# Nanobody mutations against the flagellar basal-body rod protein FlgC

Target, gammaproteobacterial FlgC: MSMIDGINAAASGMIAQAQRLNLISSNIANANTVSSSEKESFKALVPVFKTMNSGDAQGVVVTKIIKSAAPSKAMYAPNNPLADSNGYVYGSNVDNNEMAADLISAQASYATDVKVLKILNELRDSTIKAMNN

Starting nanobody, numbered sequentially along the chain: QVQLVESGGGLVQAGGSLRLSCAASGITFSLTTMGWYRQAPGKERELVAGISNDGSLTYYADSVKGRFTISRDNAKNTVYLQMNSLKPEDTAVYYCAARYIYEPGKEYWGQGTQVTVSS

This is the structural model for those sequences.
């Protein structure tokens, strides 16, 4: 495994986890939005990851963003301007427990990738010095 | 095969303390985030505390902040929940859950341990 392949794989992981963090932030920001129909309600954004190979090193990329299929909740709020003819508004399908758990995981994976990248850069620098002797 | 085994539950009076443990096997523990969930009868399961793989990041639900402390010992493949100043509303089955930091959307669950807080 070349040091450059390892660095590229770790960098891809950092980028993917940053994208995941952005989606979590969007989901949290929209968790309490309401709409006039379930079809138009906010749906949680979910990243789809795939492996990315750089030689023998394995990284990860986000290849697409999909919407969660979970149903949104209907809430009786007849005085809300968005209420339908039956007095209901529709919230998001964002699960707050899942967002909290996923936030911890995304932050942990990003921090781990930063540490790996630092180690690989130091090893590459040491290897270049040894080769130039 | 992944196994998560909770222990330390029981009956305690309000204001008391309990320490839950969750021992993990069949998993690369140092690459997991760990969480404690609880579910009372007739209620949805809720995340009460979470901890990153190296312990540097923690999460607490507002209802338990200042009373519960999550910690982990990666040498023993174990996560803990120290529960202080317990209230009757803390009565629930407590579950430990594990999630690999690089595999979103997959969780492994324990069987749960009952915590009952009497007034």
């Amino acid at each position: 495994m070349s040091m450059i392949d390892g660095i590229n794989a770790a960098a891809s992981g950092m980028i993917a986890q940053a994208q995941r963090l952005n989606l979590i932030s969007s989901n949290i920001a929209n968790a309490n939005t309401v709409s006039s129909s379930e079809k138009e309600s906010f749906k949680a954004l979910v990243p789809v990851f795939k492996t990315m190979n750089s030689g023998d090193a394995q990284g990860v990329v986000v290849t697409k963003i999909i919407k969660s299929a979970a149903p949104s909740k209907a809430m009786y709020a007849p005085n809300n301007p968005l209420a339908d003819s039956n007095g209901y508004v529709y919230g998001s399908n964002v699960d707050n427990n899942e967002m909290a758990a996923d936030l911890i995981s995304a932050q942990a994976s990003y921090a781990t990738d930063v540490k790996v990248l630092k180690i690989l850069n130091e090893l590459r620098d040491s290897t270049i010095k040894a080769m130039n002797n | 095969q992944v196994q998560l085994v909770e222990s330390g539950g029981g009956l305690v009076q309000a204001g008391g303390s309990l320490r839950l443990s969750c021992a993990a096997s069949g998993i690369t523990f140092s690459l997991t985030t760990m969480g404690w969930y609880r579910q009372a009868p007739g209620k949805e399961r809720e995340l009460v505390a979470g901890i990153s793989n190296d312990g540097s990041l923690t999460y607490y639900a507002d209802s338990v902040k200042g009373r519960f402390t999550i910690s982990r010992d990666n040498a023993k493949n174990t996560v803990y929940l120290q529960m202080n100043s317990l209230k009757p509303e803390d009565t629930a089955v407590y579950y430990c859950a594990a999630r690999y930091i690089y595999e979103p959307g997959k969780e492994y669950w324990g069987q749960g341990t009952q915590v009952t807080v009497s007034s």

All structures and binding effects described here were computed, not measured in a laboratory.

## Trial 1: S52G + D54Y

S52G + D54Y was predicted to weaken binding greatly compared with the starting design, and gave no reliable pose. In the nanobody's CDR2, Ser52 had grazed the target's Ile104 and Ala108, while Asp54 had formed a salt bridge with its Lys115. Tyrosine cannot supply that negative charge, though the added flexibility of glycine may also have mattered.

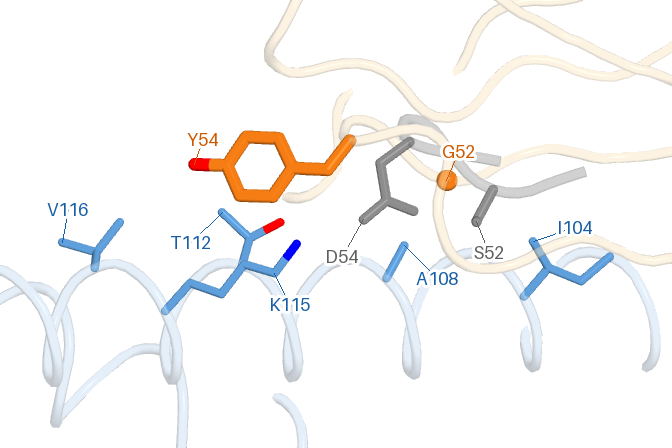
S52G + D54Y near the target's Ile104, Ala108 and Lys115, with old side chains gray, new ones orange and target residues blue. Dashes in these pictures mark polar contacts in a single prediction; some don't hold up in repeat predictions, and the text doesn't count them.

## Trial 2: R99S + I101M

With R99S + I101M, the modelled interaction got much weaker and its geometry uncertain. In CDR3, Arg99 had formed salt bridges with the target's Glu98 and Asp102, and Ile101 had rested against its Ala108, Ser109 and Thr112. Serine lacks arginine's charge and reach, and methionine is more flexible than isoleucine, so either could have contributed. Both were dropped.

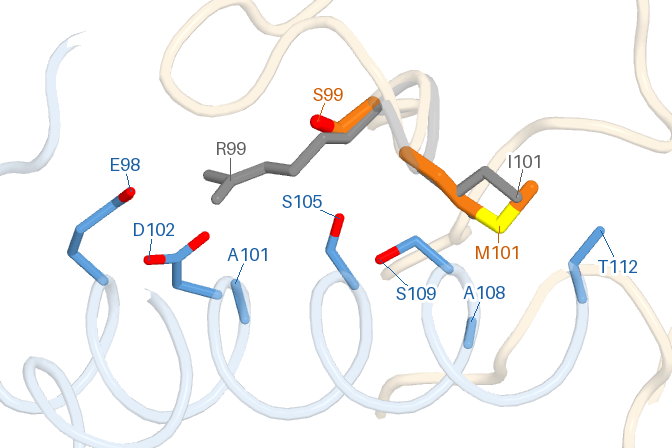
R99S + I101M overlaid on the earlier pose, near the target's Glu98, Asp102, Ala108 and Thr112.

## Trial 3: G50T + Y100N

G50T + Y100N came out far behind in the prediction, without a dependable pose. Gly50 in CDR2 had only brushed the target's Ile104, and Tyr100 in CDR3 its Ser105. Such light contacts explained little. Threonine may have crowded the interface, or the tyrosine may have supported its loop.

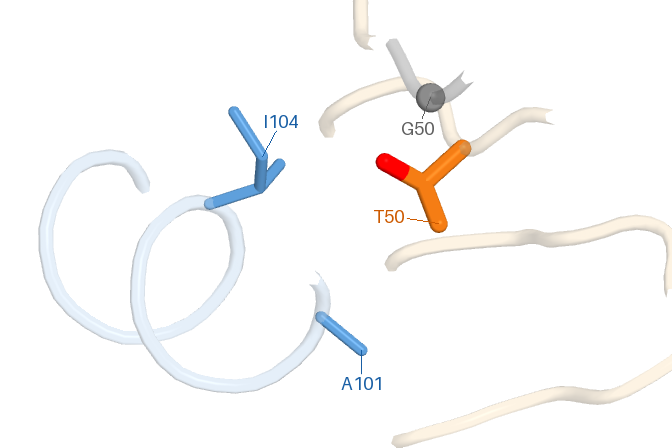
G50T beside the target's Ala101 and Ile104.

## Trial 4: S52N + D54S + L57E

The CDR2 combination S52N + D54S + L57E was predicted to weaken binding sharply, leaving the nanobody's placement unclear. It enlarged Ser52 near the target's Ala108, removed the charge paired with its Lys115, and put a carboxylate where Leu57 had leaned on its Gln107. These effects could not be separated.

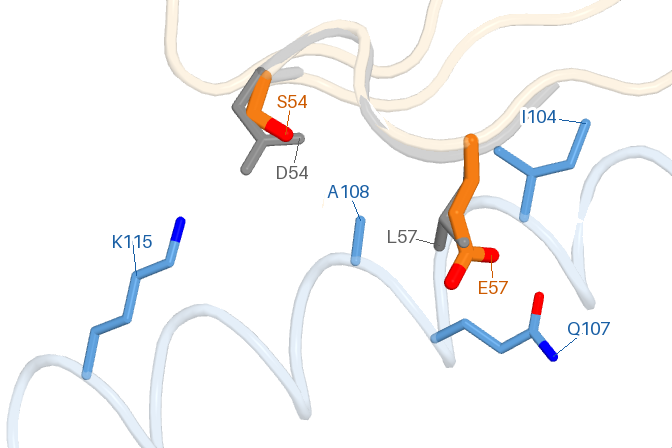
L57E and D54S superimposed on the earlier pose, near the target's Gln107 and Lys115.

## Trial 5: I51V + P104W

I51V + P104W came out behind the starting design in the prediction, with an uncertain pose. Ile51 in CDR2 had made only marginal contact with the target's Ile104, whereas Pro104 in CDR3 had sat against its Arg20 and Phe49. Tryptophan may have been too bulky there, but it was not tested alone.

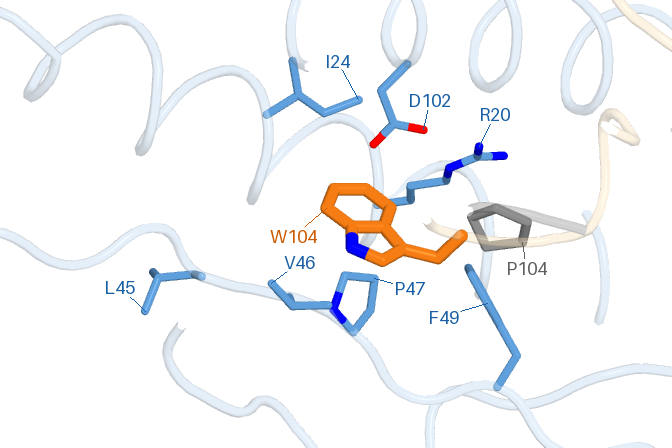
P104W among the target's Arg20, Val46, Pro47 and Phe49.

## Trial 6: I101F

I101F was predicted to strengthen binding and became the best design so far. Like isoleucine, the nanobody's Phe101 contacted the target's Ala108 and Ser109 and made a backbone hydrogen bond to Arg20, although the Thr112 contact and the backbone bond to Ser105 disappeared.

Next door, the nanobody's Tyr102 traded packing against the target's Ser109 and Asp113 for Gln17, Phe49 and Val60, while its Pro104 lost touch with Arg20. The benefit may therefore have come from CDR3 settling against a more hydrophobic patch.

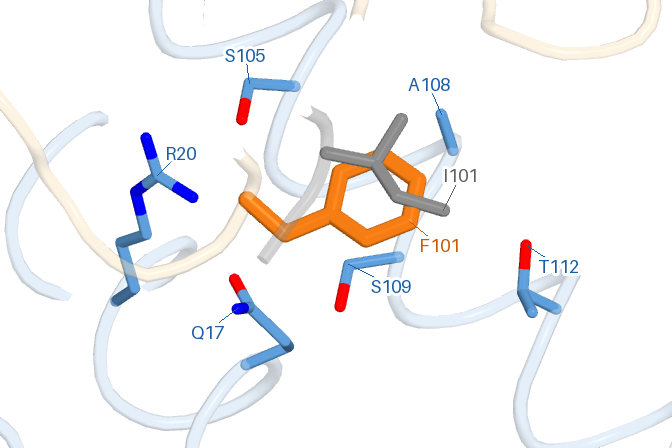
I101F near the target's Arg20, Ala108, Ser109 and Thr112.

## Trial 7: S52N

Adding S52N to the I101F design made the modelled interaction much weaker, and no trustworthy pose emerged. The nanobody's Ser52 had only skimmed the target's Ile104 and Ala108. A larger polar amide may fit poorly beside these nonpolar residues, and this mutation could have accounted for much of the loss in trial 4.

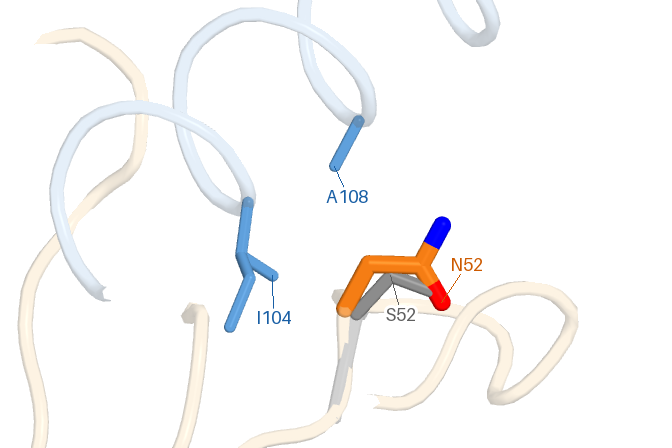
S52N placed on the earlier pose, beside the target's Ile104 and Ala108.

## Trial 8: G105R + E107D

G105R + E107D came out ahead in the prediction and joined I101F in the best design so far. In CDR3, Gly105 had offered a backbone hydrogen bond to the target's Glu98. Arg105 instead formed a salt bridge with it and lay against both Glu98 and Val46. The nanobody's Asp107, like the glutamate before it, remained close to the like-charged Glu98.

Elsewhere, Phe101 gained contact with the target's Thr112, while the nanobody's Arg45 lost its backbone bond to Asn97 and Arg99 its contact with Ala101. Arginine's charge and reach plausibly helped, but the shorter acid may have too.

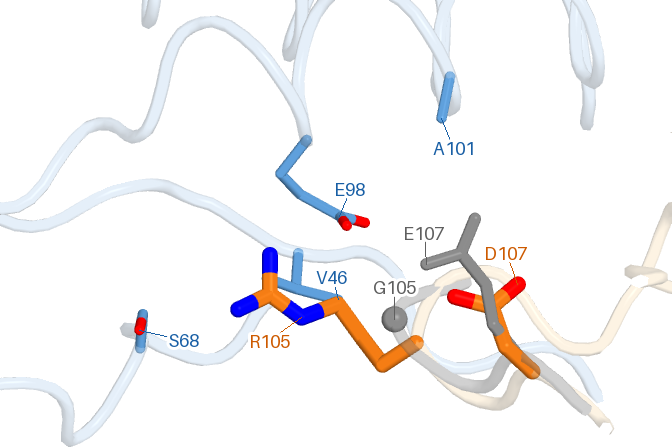
G105R + E107D near the target's Val46 and Glu98.

## Trial 9: Y59M + R99H + F101Y

For Y59M + R99H + F101Y, the modelled interaction became far weaker, with no well-defined pose. The nanobody's Tyr59 had covered the target's Ala100 and Ile104, and methionine lacks its flat ring. Histidine, short and mostly neutral, would poorly replace Arg99 opposite the target's Glu98 and Asp102. Tyr101 added a hydroxyl to a packed ring. All were discarded, with no single cause established.

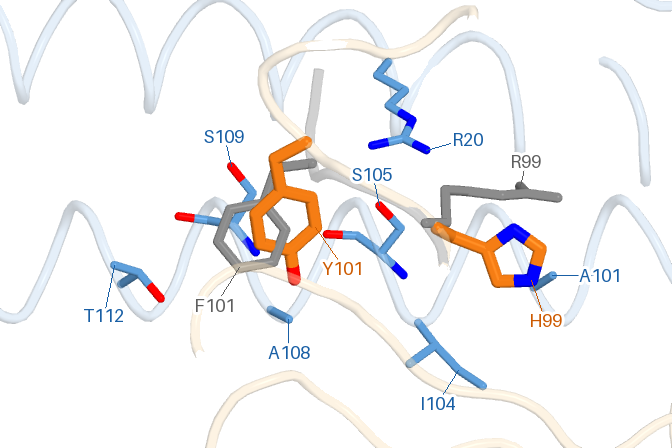
F101Y and R99H overlaid on the earlier pose, near the target's Arg20, Ala101, Ser105 and Ala108.

## Trial 10: I51A + L57I + P104V

I51A + L57I + P104V was predicted to strengthen binding, and all three were carried forward. Each kept its predecessor's partner: Ala51 grazed the target's Ile104, Ile57 met its Gln107, and Val104 met its Phe49.

The changes lay elsewhere. The nanobody's Ser52 now packed against Ala108, and its Arg45 and Phe101 regained backbone bonds to Asn97 and Ser105, respectively. Arg99 lost its salt bridge to the target's Asp102, Phe101 a backbone bond to Gln17, and Tyr102 a hydrogen bond to Asp113. The loops may have seated better overall, though no one mutation could be credited.

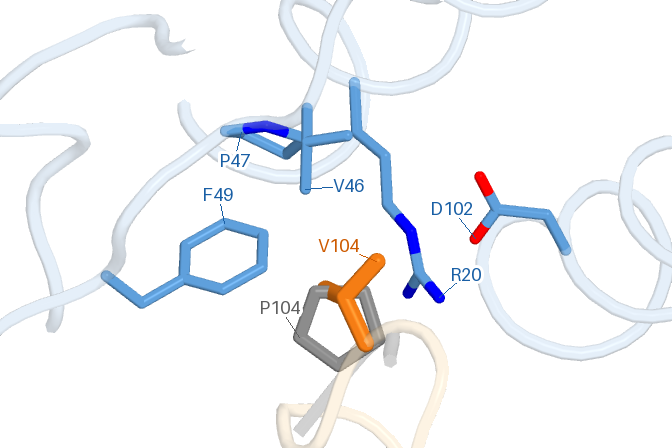
P104V near the target's Arg20, Val46 and Phe49.

## Trial 11: Y102F

Y102F made the modelled interaction weaker than that of the best design so far. The nanobody's Phe102 touched the target's Gln17, Phe49 and Val60 just as tyrosine had, so the contacts did not explain the loss. The hydroxyl seemed useful even though the bond to Asp113 had already gone, and tyrosine stayed.

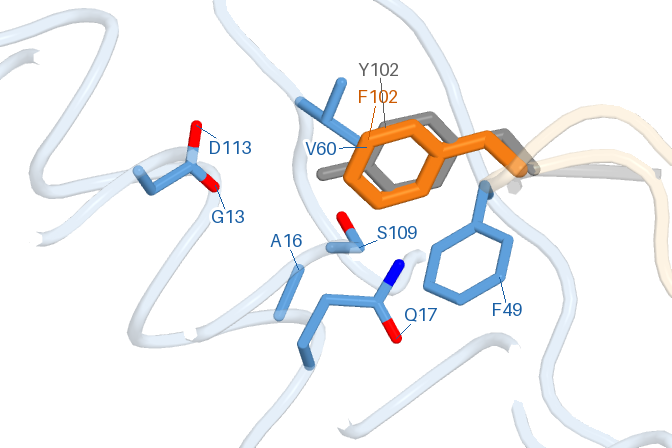
Y102F among the target's Gln17, Phe49, Val60 and Asp113.

## Trial 12: N53A + D54Y

N53A + D54Y fell far behind in the prediction and could not be placed reliably. In CDR2, Asn53 had hydrogen-bonded to the target's Thr112, next to the salt bridge between Asp54 and the target's Lys115. Removing both the amide and the charge probably loosened the loop's hold on this helix.

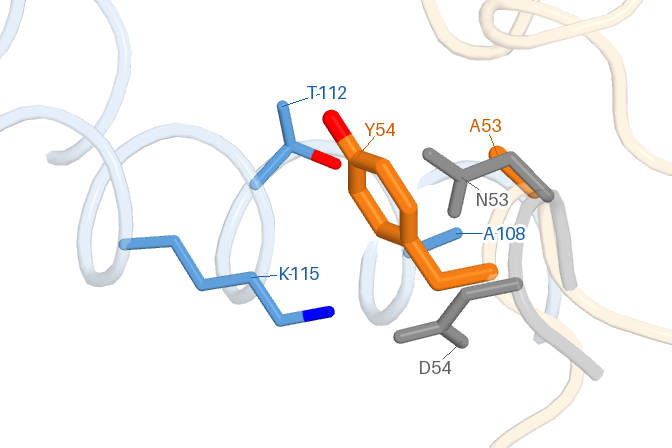
N53A + D54Y superimposed on the earlier pose, near the target's Thr112 and Lys115.

## Trial 13: N53I + D54S + Y100R

N53I + D54S + Y100R was predicted to weaken binding substantially, again with an unresolved pose. Isoleucine has no side-chain hydrogen bond to offer the target's Thr112, and serine no charge for its Lys115. Arg100 also replaced a CDR3 ring that had hardly contacted the target's Ser105. The CDR2 losses were a plausible but unproven cause.

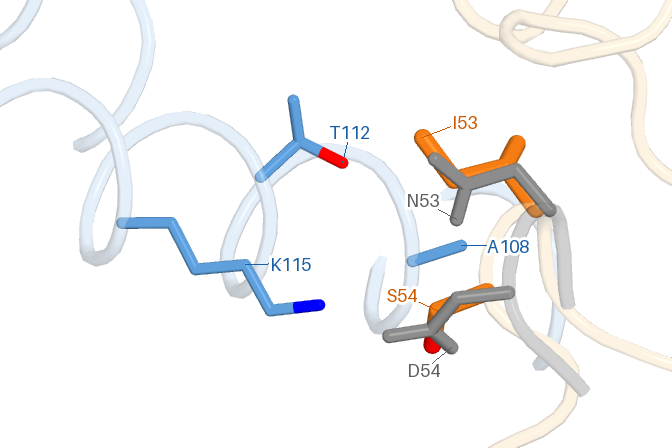
N53I and D54S placed on the earlier pose, near the target's Ala108, Thr112 and Lys115.

## Trial 14: D54W

D54W alone left the modelled interaction much weaker, with no convincing pose. It exchanged the nanobody's acidic partner for the target's Lys115 for a large neutral ring. Bulk may have contributed, but lost charge was common to the tryptophan, tyrosine and serine variants, suggesting that the salt bridge mattered.

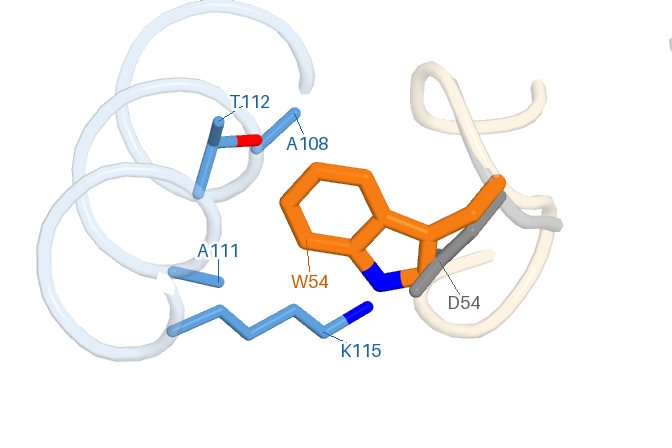
D54W overlaid on the earlier pose, near the target's Ala111, Thr112 and Lys115.

## Trial 15: T33R + R105G

T33R + R105G came out a long way behind in the prediction, its orientation in doubt. Thr33 in CDR1 had fitted against the target's Ile104 and Ser105, where a long charged side chain might not find room. Restoring Gly105 also removed the arginine lying against the target's Val46 and Glu98. Either could have hurt.

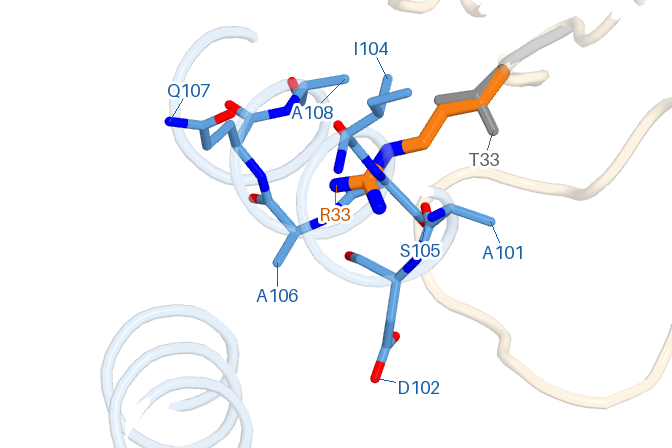
T33R superimposed on the earlier pose, near the target's Ala101, Ile104 and Ser105.

## Trial 16: G50L + F101Y

G50L + F101Y was predicted to weaken binding severely and yielded no credible pose. Leucine added bulk where the nanobody's Gly50 had just reached the target's Ile104. Tyrosine made the ring packed against the target's Ala108, Ser109 and Thr112 more polar. Crowding at position 50 would fit trial 3, and an unwelcome hydroxyl trial 9, but neither was isolated.

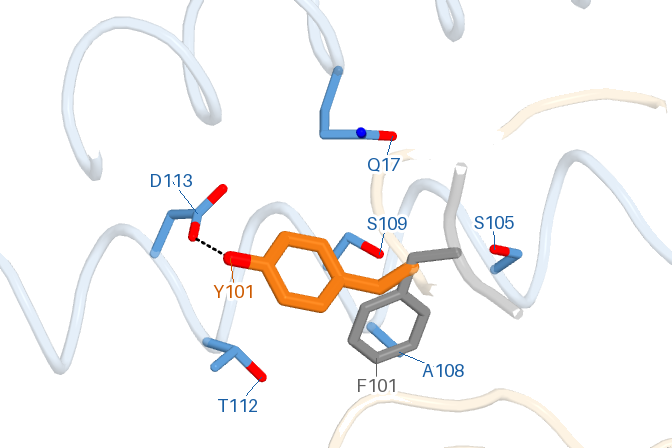
F101Y near the target's Ala108, Ser109, Thr112 and Asp113.

## The final design

The best design came from trial 10 and carried I51A + L57I + I101F + P104V + G105R + E107D. It came out far ahead of the start in the prediction, with a confidently modelled interface.

Final sequence: QVQLVESGGGLVQAGGSLRLSCAASGITFSLTTMGWYRQAPGKERELVAGASNDGSITYYADSVKGRFTISRDNAKNTVYLQMNSLKPEDTAVYYCAARYFYEVRKDYWGQGTQVTVSS

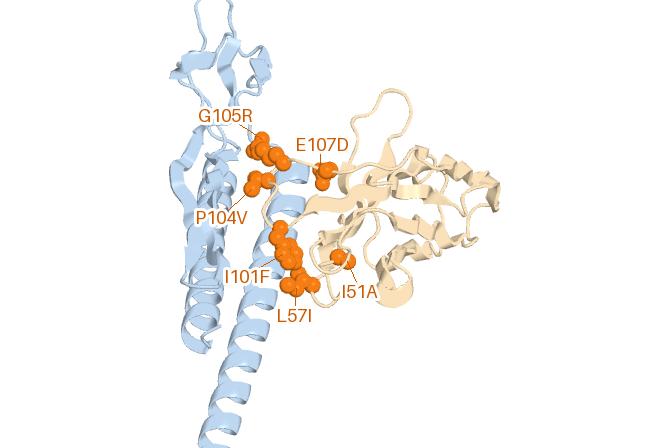
The final complex, with the target pale blue, the nanobody pale orange and side chains that differ from the start as orange spheres.

## What FlgC wants from a binder

The predictions favored close packing along the target's helix from Asn97 to Lys115. Nanobody residues Thr33, Leu47, Ile57 and Tyr59 covered much of it, and Phe101 was preferred to isoleucine against Ala108, Ser109 and Thr112. On the patch around the target's Phe49, the favored design used Tyr102, hydroxyl included, and a compact Val104.

Polar partners flanked this packing: the nanobody's Asp54 for Lys115, Asn53 for Thr112, and Arg99 and Arg105 near Glu98, with framework backbone bonds to Asn97.

The clearest mutations to avoid, each predicted to weaken binding alone, were S52N, D54W and Y102F. Larger residues at nanobody positions 33 and 50, tryptophan at 104, tyrosine at 101, and replacements of Asn53, Tyr59, Arg99 or Tyr100 were disfavored only in combinations, so those warnings are less certain.